The target is the DUF7828 domain-containing protein from Photorhabdus khanii, and the binder is a nanobody; residues are numbered sequentially along each chain shown.

Target sequence: MHKTILQDVKLYMAFDSEDHYVMANKAEASGNSQWFCTDCHCPLKLRNDTAGEETWFEHAPDDETKKAQVTGCSHLLSEIRKRVFMME

Starting nanobody sequence: DVQLQESGGGSVQAGGSLTLSCTASGLIVGLNVMGWYRQAPGKERELIATINAGGVIYYKDSVQGRFIITRDNTGDNTKSTVTLQMNRLKPEDTAVYYCNTFNLLTFEQTWGQGTRVTVSS

The predicted pose of the binder on its target:
């Protein structure tokens, strides 16, 4: 999986460090700094647009095992299929 | 509607093994993560394992190396069967075990009825 596609997939739901669901728009207020993908459990980082109006999670695999595992994430595979379909 | 049918469970001595099974129907396989939660008496329900449509697996540390989750997707993209093989069971594994699905687009969850597992020392 190319790192550019990781930045292009926005997620709005994650697991926190206790594996409870958290919406991206509530994550900043939580004080928690660890987030995980609900599909592949890859570490996530929280992002904002420059206006601060939208918040989302992005995949941030932090070791080689997680980099390998994230290639099977349904969110990323869905984005890849969408791009291939749009290209013909 | 997603429907879950769980089976397995029961009582075993410490060190024993059990297999739980869960068949989900009425789902879109590529949009659903399946997994197992458990709830011991007086405790909150905890996630113990997940498996996505492509076979990517997560285990909670407390079961890593002892439990094995597998998933078989069948029925024209609308059915999945998930199995949890529980080995080297300990009394602290005593809980009600729940099969779960999570929809990646809608964030909706569906829960099984719960299956009791009792591990005696």
């Amino acid at each position: 999986m190319h790192k550019t596609i990781l930045q292009d997939v926005k997620l709005y739901m994650a697991f926190d460090s206790e594996d409870h669901y958290v919406m991206a728009n509530k994550a900043e207020a939580s004080g928690n700094s660890q987030w995980f993908c609900t599909d592949c459990h890859c570490p996530l980082k929280l992002r904002n647009d420059t206006a601060g109006e939208e918040t989302w999670f992005e995949h941030a695999p932090d070791d080689e095992t997680k980099k390998a595992q994230v290639t099977g994430c349904s969110h990323l595979l869905s984005e890849i299929r969408k791009r291939v379909f749009m290209m013909e | 509607d997603v429907q879950l049918q769980e089976s397995g469970g029961g009582s075993v001595q410490a060190g024993g093994s059990l297999t739980l099974s869960c068949t989900a129907s009425g789902l879109i396989v590529g949009l659903n993560v399946m997994g197992w939660y458990r709830q011991a008496p007086g405790k909150e329900r905890e996630l113990i394992a997940t498996i996505n449509a492509g076979g990517v697996i997560y285990y909670k540390d407390s079961v890593q190396g002892r439990f094995i989750i597998t998933r078989d997707n069948t029925g024209d993209n609308t059915k999945s069967t998930v199995t949890l093989q529980m080995n080297r069971l300990k009394p602290e594994d005593t809980a009600v075990y729940y099969c779960n699905t999570f929809n990646l687009l809608t964030f909706e969850q569906t829960w099984g009825q719960g299956t009791r597992v009792t591990v005696s020392s």

Everything said here about structure or binding was computed; none of it was measured.

Trial 1 combined N52I+F102Y in the starting design. The pair was predicted to impair binding severely, so the running best stayed as it was. N52, in the second CDR loop, had packed against target D39 and hydrogen-bonded to it, while its side chain also hydrogen-bonded to the backbone of G72. F102, in the third CDR loop, had packed on target Y21 and T38. No reliable placement was obtained for the variant, so its new contacts are unknown. A likely factor is that isoleucine cannot form the hydrogen bonds asparagine made, though F102Y may have contributed.

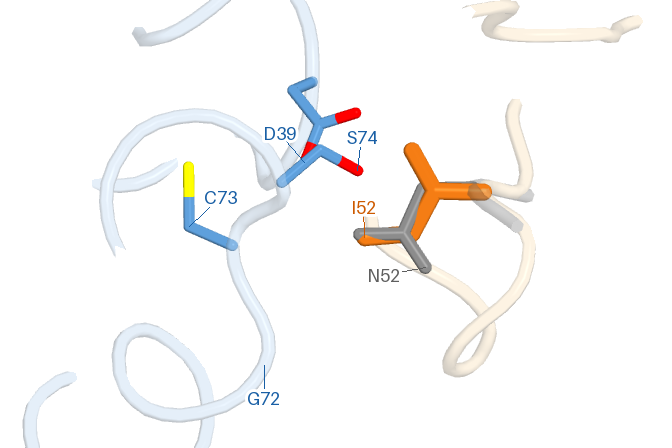
N52I laid onto the earlier design's pose, with the old side chain in gray, the new one in orange and target residues D39, G72, C73 and S74 in blue. In every panel, a dashed line is a polar contact in that particular model; only those that persist from model to model count as bonds in the text.

Trial 2 combined Y58E+F102T. Predicted binding was greatly reduced, and the running best was kept. Y58, in the second CDR loop, had hydrogen-bonded to target D19 and packed on H41; F102 had again covered Y21 and T38. The model gave no trustworthy position for either new side chain. Glutamate would bring a negative charge towards the acidic D19, which may explain part of the loss, but the two substitutions were not separated.

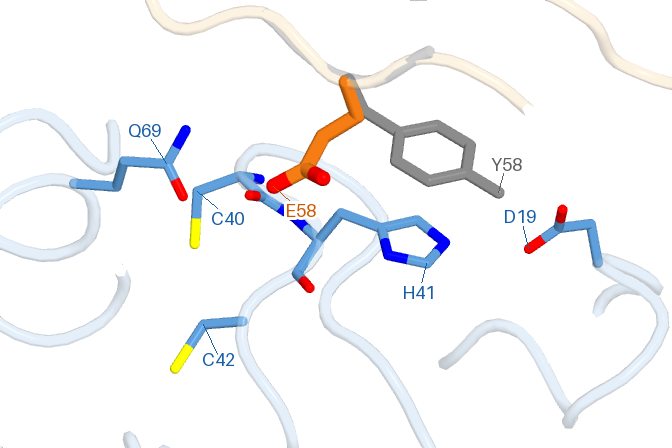
Y58E laid onto the earlier design's pose, with target residues D19, C40, H41, C42 and Q69.

Trial 3 combined N52I+F107W. It, too, was predicted to impair binding by a large margin, and the running best did not change. The asparagine's links to D39 and G72 were again at stake, this time alongside F107, a third-loop residue that had packed on target Y12, M13 and M23. The variant could not be placed with confidence. Isoleucine at 52 had now failed with two different partners, which fits a need for a polar side chain there; the larger tryptophan at 107 may also have fitted poorly.

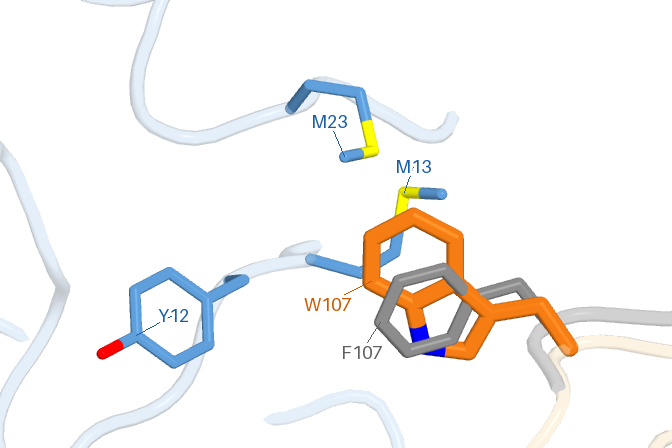
F107W laid onto the earlier design's pose, with target residues Y12, M13 and M23.

Trial 4 combined I57A+L105F. Predicted binding was improved, and both substitutions were carried forward in a new running best. I57, in the second CDR loop, had made only marginal contact with target Q69; A57 formed a hydrogen bond to Q69 through its own backbone. In the third loop, L105 had no lasting contact with the target, and F105 reached H75 only lightly. Y58 also came to pack on D19. These are small changes, and they do not clearly explain the gain or show which substitution produced it.

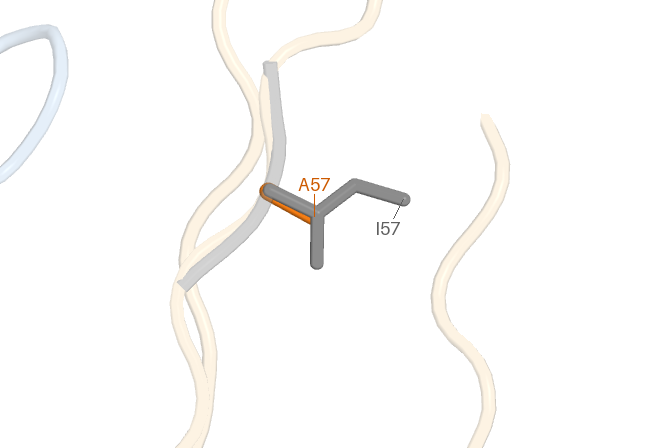
I57A, with no target residue close enough to be drawn.

Trial 5 combined V33K+F102V. The pair was predicted to impair binding severely, leaving the running best in place. V33, in the first CDR loop, had packed on target D39. K33 formed a salt bridge with D39 and both hydrogen-bonded to and packed on T38, while V102 packed on M13 and Y21 instead of Y21 and T38. The whole pose shifted, however: N52 lost its hydrogen bond to the G72 backbone and V56 lost its packing on C40 and G72, although T50 gained packing on F15 and N52 a hydrogen bond to S74. The new salt bridge apparently did not make up for the disturbed second loop.

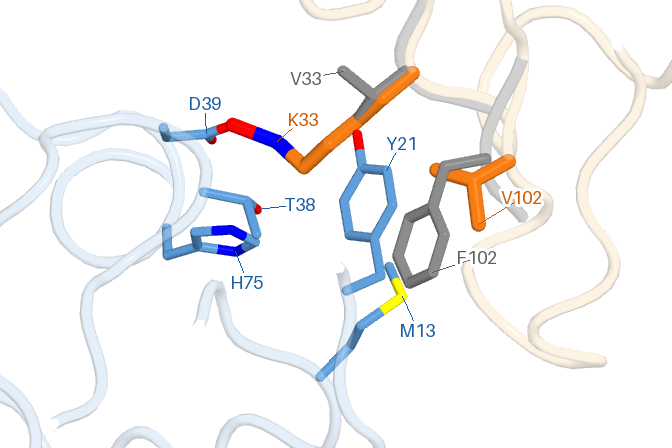
V33K and F102V, with the old binder laid onto the new pose and target residues M13, Y21, T38, D39 and H75.

Trial 6 combined G54N+L104S. This was predicted to improve binding, and the pair was carried forward. G54, in the second CDR loop, had no lasting contact; N54 packed on target G72 and L77 and hydrogen-bonded to S74 and to the G72 backbone. In the third loop, L104 had packed on D39 and H75. S104 still packed on D39 but added a hydrogen bond to it, and its backbone hydrogen-bonded to H75. F105 gained packing on S74 and S78, while Y58 lost its packing on D19. A small polar residue plausibly suits the acidic D39 better than leucine does, but the contribution of each substitution remains unknown.

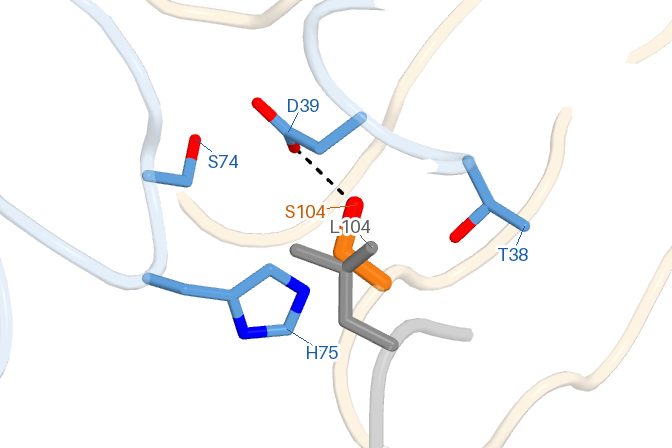
L104S, with target residues T38, D39, S74 and H75.

Trial 7 combined N54A+F102T. Predicted binding was improved again, and this variant became the running best. A54 kept the packing on target G72 but gave up the packing on L77 and the hydrogen bonds to S74 and the G72 backbone. T102 only grazed Y21, where F102 had packed on M13, Y21 and T38. In compensation, F107 gained packing on T38, and Q109 exchanged its packing on Y21 for a hydrogen bond to it; V33 no longer packed on D39. The smaller side chain at 102 may have made room for F107 at T38. Evidently the asparagine's extra hydrogen bonds were not essential to the prediction.

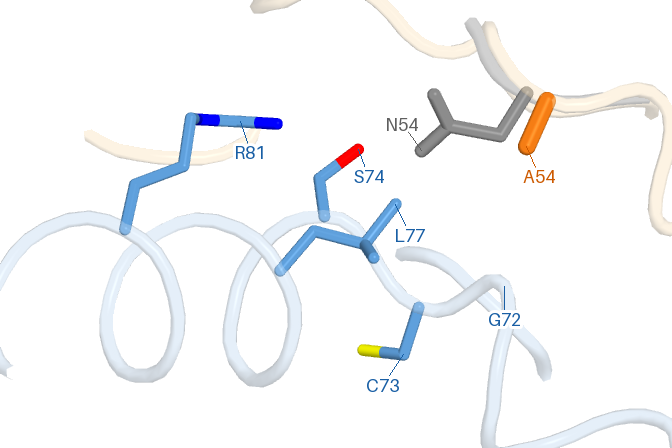
N54A, with target residues G72, C73, S74, L77 and R81.

Trial 8 combined N52R+F105Y. The outcome was a large predicted loss of binding, and the running best was retained. N52 had kept its hydrogen bonds to D39 and the G72 backbone, while F105 had packed on target S74, H75 and S78. No dependable pose emerged for the variant. Arginine is much larger than asparagine, so it may not have fitted the same space between D39 and G72, but the added hydroxyl of Y105 could also have mattered.

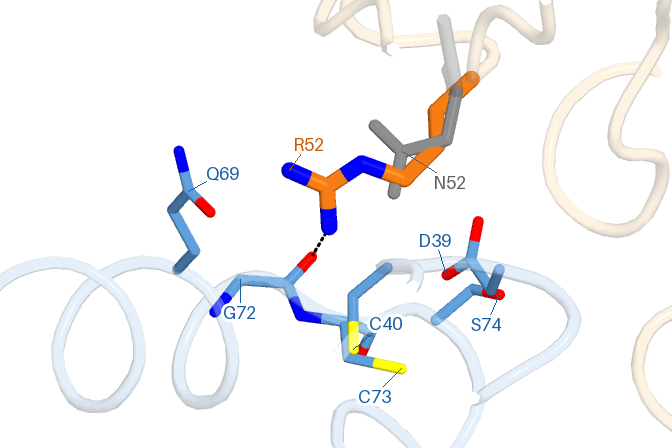
N52R, with target residues D39, C40, Q69, G72, C73 and S74.

Trial 9 combined A57S+S104R. It was predicted to impair binding severely, and the running best stood. S57 touched target Q69 as lightly as A57 had. The larger change was at 104, where arginine packed on S74 but lost the hydrogen bond to D39, the packing on D39 and the backbone hydrogen bond to H75. F105 also lost its packing on S74 and S78, and Q109 its hydrogen bond to Y21; V33 regained packing on D39. The long arginine probably did not fit where the small serine had sat, despite its charge being opposite to that of D39.

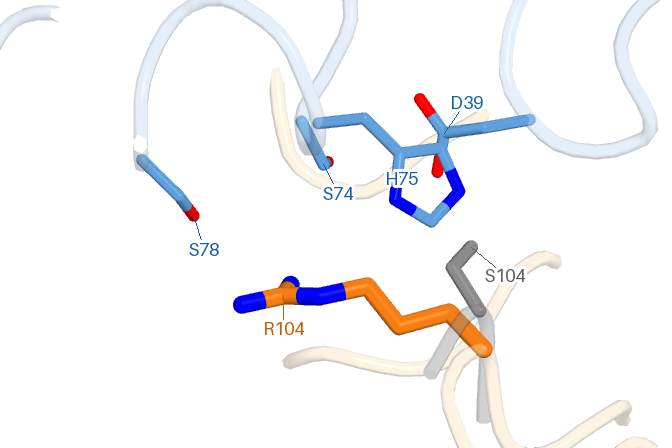
S104R, with target residues D39, S74, H75 and S78.

Trial 10 combined Y58L+Q109M. Predicted binding fell sharply, and the running best was unchanged. Y58 had hydrogen-bonded to target D19 and packed on H41, while Q109, near the end of the third loop, had hydrogen-bonded to Y21. Neither replacement could be placed with confidence. Leucine has neither an aromatic ring nor a polar group to replace those of tyrosine, and methionine is a poor stand-in for glutamine's hydrogen bonding, so either substitution may have contributed.

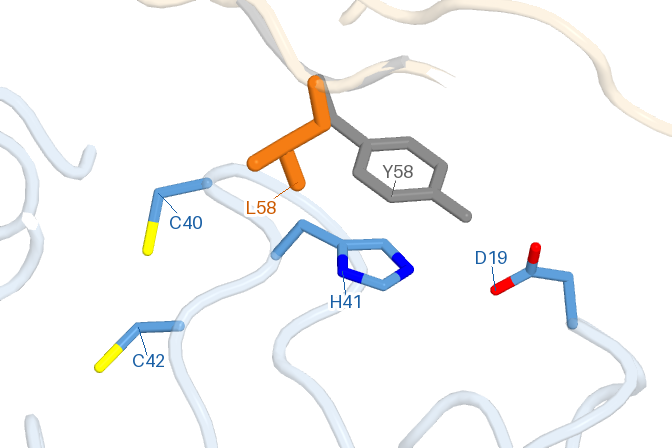
Y58L laid onto the earlier design's pose, with target residues D19, C40, H41 and C42.

Trial 11 combined Y58M+T102S. Again binding was predicted to be strongly impaired, and the running best remained. T102 had only grazed target Y21, and serine is likewise small and polar, whereas methionine at 58 removed the aromatic ring that had packed on H41 and the hydroxyl group that could serve D19. Position 58 is therefore the likelier source of the loss, although the model offered no firm pose from which to check this.

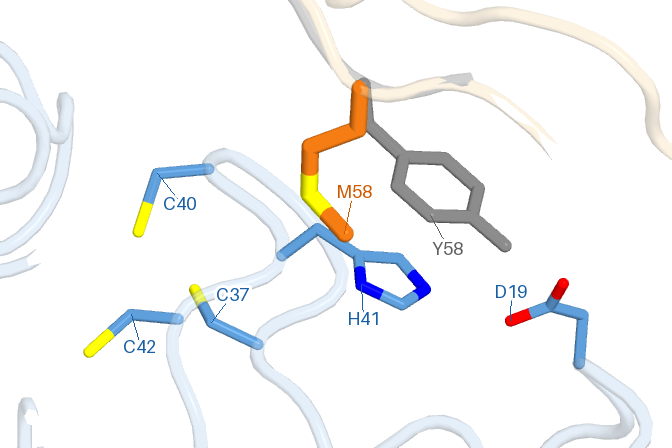
Y58M laid onto the earlier design's pose, with target residues D19, C37, C40, H41 and C42.

Trial 12 combined Y58D+S104D. The pair was predicted to impair binding severely and was not carried forward. Y58 had engaged target D19 and H41; S104 had hydrogen-bonded to D39 and, through its backbone, to H75. The new contacts could not be resolved. Each substitution placed an acidic residue where the binder had met an acidic residue of the target, so charge repulsion is a reasonable explanation for the loss.

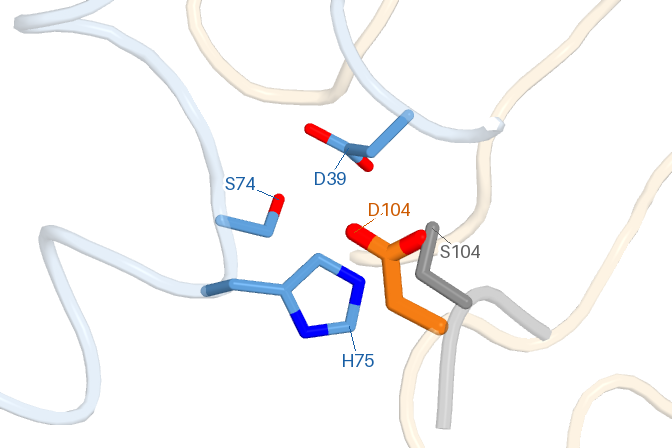
S104D laid onto the earlier design's pose, with target residues D39, S74 and H75.

Trial 13 combined Y58V+S104T. Predicted binding was much reduced, and the running best held. T104 reproduced all of the serine's contacts: the hydrogen bond to target D39, the packing on D39 and the backbone hydrogen bond to H75. V58 still packed on H41 but lost the hydrogen bond to D19. Elsewhere, V33 gained packing on D39 and Q109 lost its hydrogen bond to Y21. The contacts point towards 58, where valine lacks the ring and hydroxyl of tyrosine, but they do not prove it.

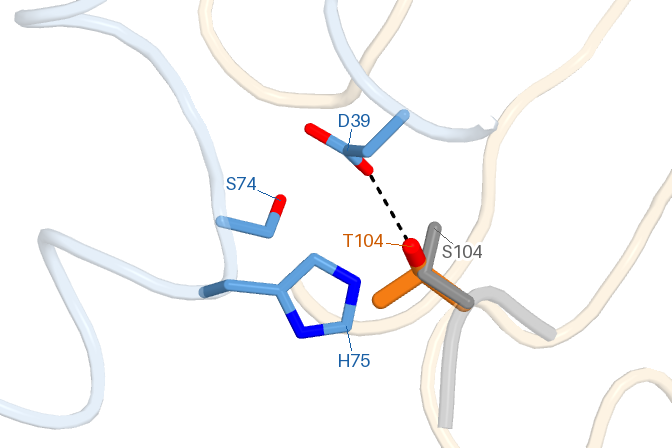
S104T, with target residues D39, S74 and H75.

Trial 14 combined A54V+Y58H. Predicted binding was essentially unchanged, so the running best was kept. V54 packed on target G72 just as A54 had. H58 still packed on H41 and gained a hydrogen bond to it, but lost the one to D19; the framework residue K60 also lost its salt bridge with D19. Histidine, like tyrosine, is both aromatic and able to hydrogen-bond, which may be why it was tolerated.

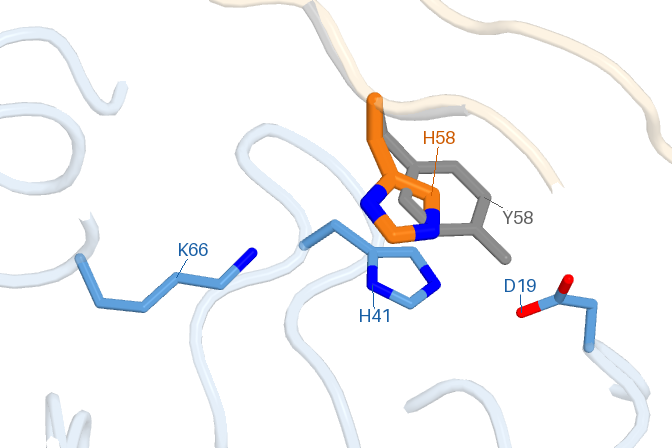
Y58H, with target residues D19, H41 and K66.

Trial 15 combined Y58N+F107K. The result was a large predicted loss, and nothing was carried forward. Y58 had held D19 and H41, and F107 had packed on target M13, Y21 and T38. No credible pose was found for the variant. Asparagine is polar but has no aromatic ring, and lysine puts a charge where a nonpolar ring had packed, so both changes are plausible contributors.

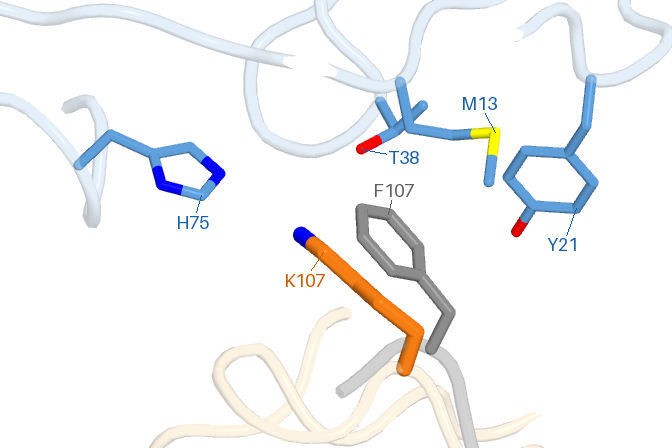
F107K laid onto the earlier design's pose, with target residues M13, Y21, T38 and H75.

Trial 16 combined G30L+F105L. It was predicted to impair binding, plainly but less drastically than most of the unfavorable pairs, and the running best stayed. In the first CDR loop, G30 had grazed target S74, and L30 merely grazed S74 and R81. L105 restored the starting residue at that position and touched H75 only lightly, losing the packing F105 had made on S74, H75 and S78. S104 also lost its packing on D39 and its backbone hydrogen bond to H75, while Y58 gained packing on D19. Losing the broad aromatic ring at 105 probably weakened this patch.

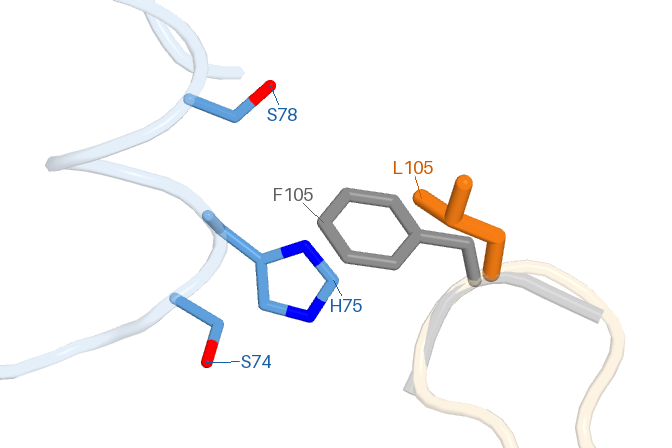
F105L, with target residues S74, H75 and S78.

Trial 17 combined V56S+Q109V. Binding was predicted to suffer a large loss, and the running best was not replaced. V56, in the second loop, had packed on target C40, Q69 and G72; S56 kept no lasting contact. V109 packed on Y21 in place of the glutamine's hydrogen bond. A54 lost its packing on G72, Y58 its hydrogen bond to D19 and S104 its packing on D39. V33 gained packing on D39, and Y37 and N100 gained hydrogen bonds to Y21, without rescuing the prediction. Serine is smaller and more polar than valine, which may have left the second loop poorly anchored.

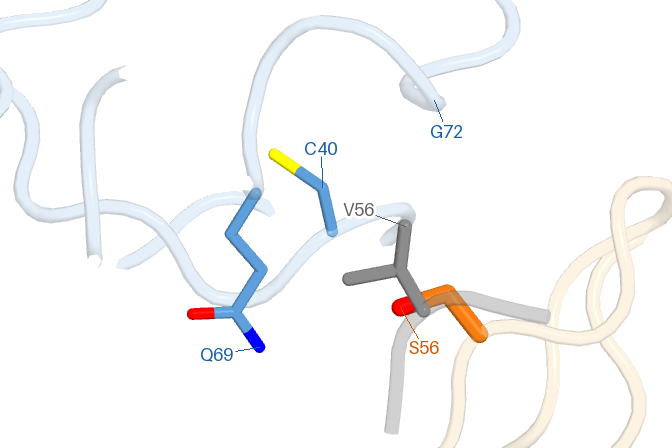
V56S, with target residues C40, Q69 and G72.

Trial 18 combined Y58R+F107Y. Predicted binding was again far lower, and the running best was retained. R58 looked well connected, with a salt bridge to target D19 and both a hydrogen bond to and packing on H41. Y107 packed on M13 and H75 but no longer on Y21 or T38; V56 lost its packing on C40, and V33 gained packing on D39. The lost packing around 107 may have mattered, but the contacts do not fully explain so large a drop.

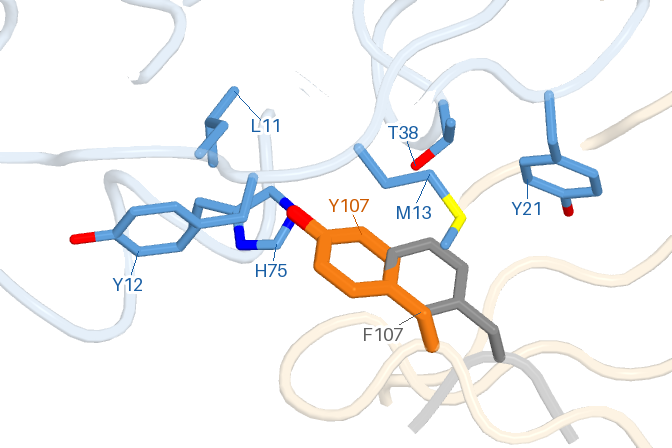
F107Y, with target residues L11, Y12, M13, Y21, T38 and H75.

Trial 19 combined V33S+Y58N. The pair was predicted to impair binding severely, and the running best was unaltered. V33 had only skimmed target T38 and D39, whereas Y58 had hydrogen-bonded to D19 and packed on H41. The variant's pose was too uncertain to interpret. Since asparagine at 58 had also failed beside a different partner, the missing aromatic ring is a reasonable suspect, though V33S cannot be excluded.

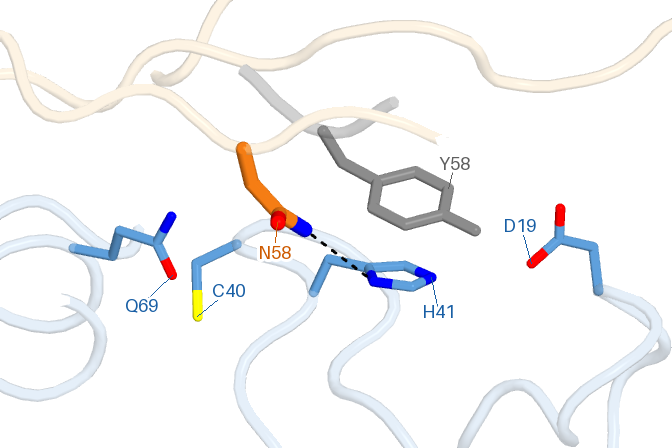
Y58N, with target residues D19, C40, H41 and Q69.

The overall best was the design from trial 7, which differed from the start by G54A, I57A, F102T, L104S and L105F. Its predicted binding was greatly improved over the starting design, and its modelled interface was a confident one.

Final nanobody sequence: DVQLQESGGGSVQAGGSLTLSCTASGLIVGLNVMGWYRQAPGKERELIATINAAGVAYYKDSVQGRFIITRDNTGDNTKSTVTLQMNRLKPEDTAVYYCNTTNSFTFEQTWGQGTRVTVSS

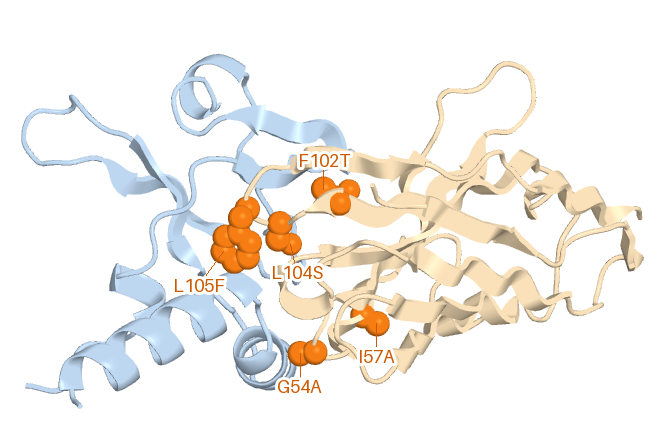
The whole final complex, with the target in pale blue, the binder in pale orange and the side chains that differ from the start shown as orange spheres.

Taken together, the predictions favored a binder that meets this target with a few well-placed rings and small polar groups. At 58, beside target D19 and H41, they favored an aromatic residue that can also hydrogen-bond: tyrosine was best supported and histidine was tolerated alongside A54V, while every nonaromatic replacement appeared in a losing pair. At 52, asparagine suited D39 and the G72 backbone, and neither isoleucine nor arginine replaced it successfully. Position 104 favored a small polar residue near D39 and H75; serine was carried forward, and threonine kept its contacts although its pair failed.

Phenylalanine was favored at 105, against S74, H75 and S78, and at 107, against M13, Y21 and T38. Valine at 56 and glutamine at 109 were worth keeping, though they were replaced only in pairs. Position 54 needed little more than a small residue against G72, and 102 could be as small as threonine once the surrounding loop had changed. The framework contacts of E44 and L47 were never tested by substitution, nor was K60, whose salt bridge was lost in trial 14 without a predicted cost.

The predictions advised against adding acidic residues near D19 and D39, against long charged side chains at 52 and 104, and against assuming that a new salt bridge or hydrogen bond will repay a disturbed loop. Because substitutions were always made in pairs, these preferences remain inferences, best checked one position at a time.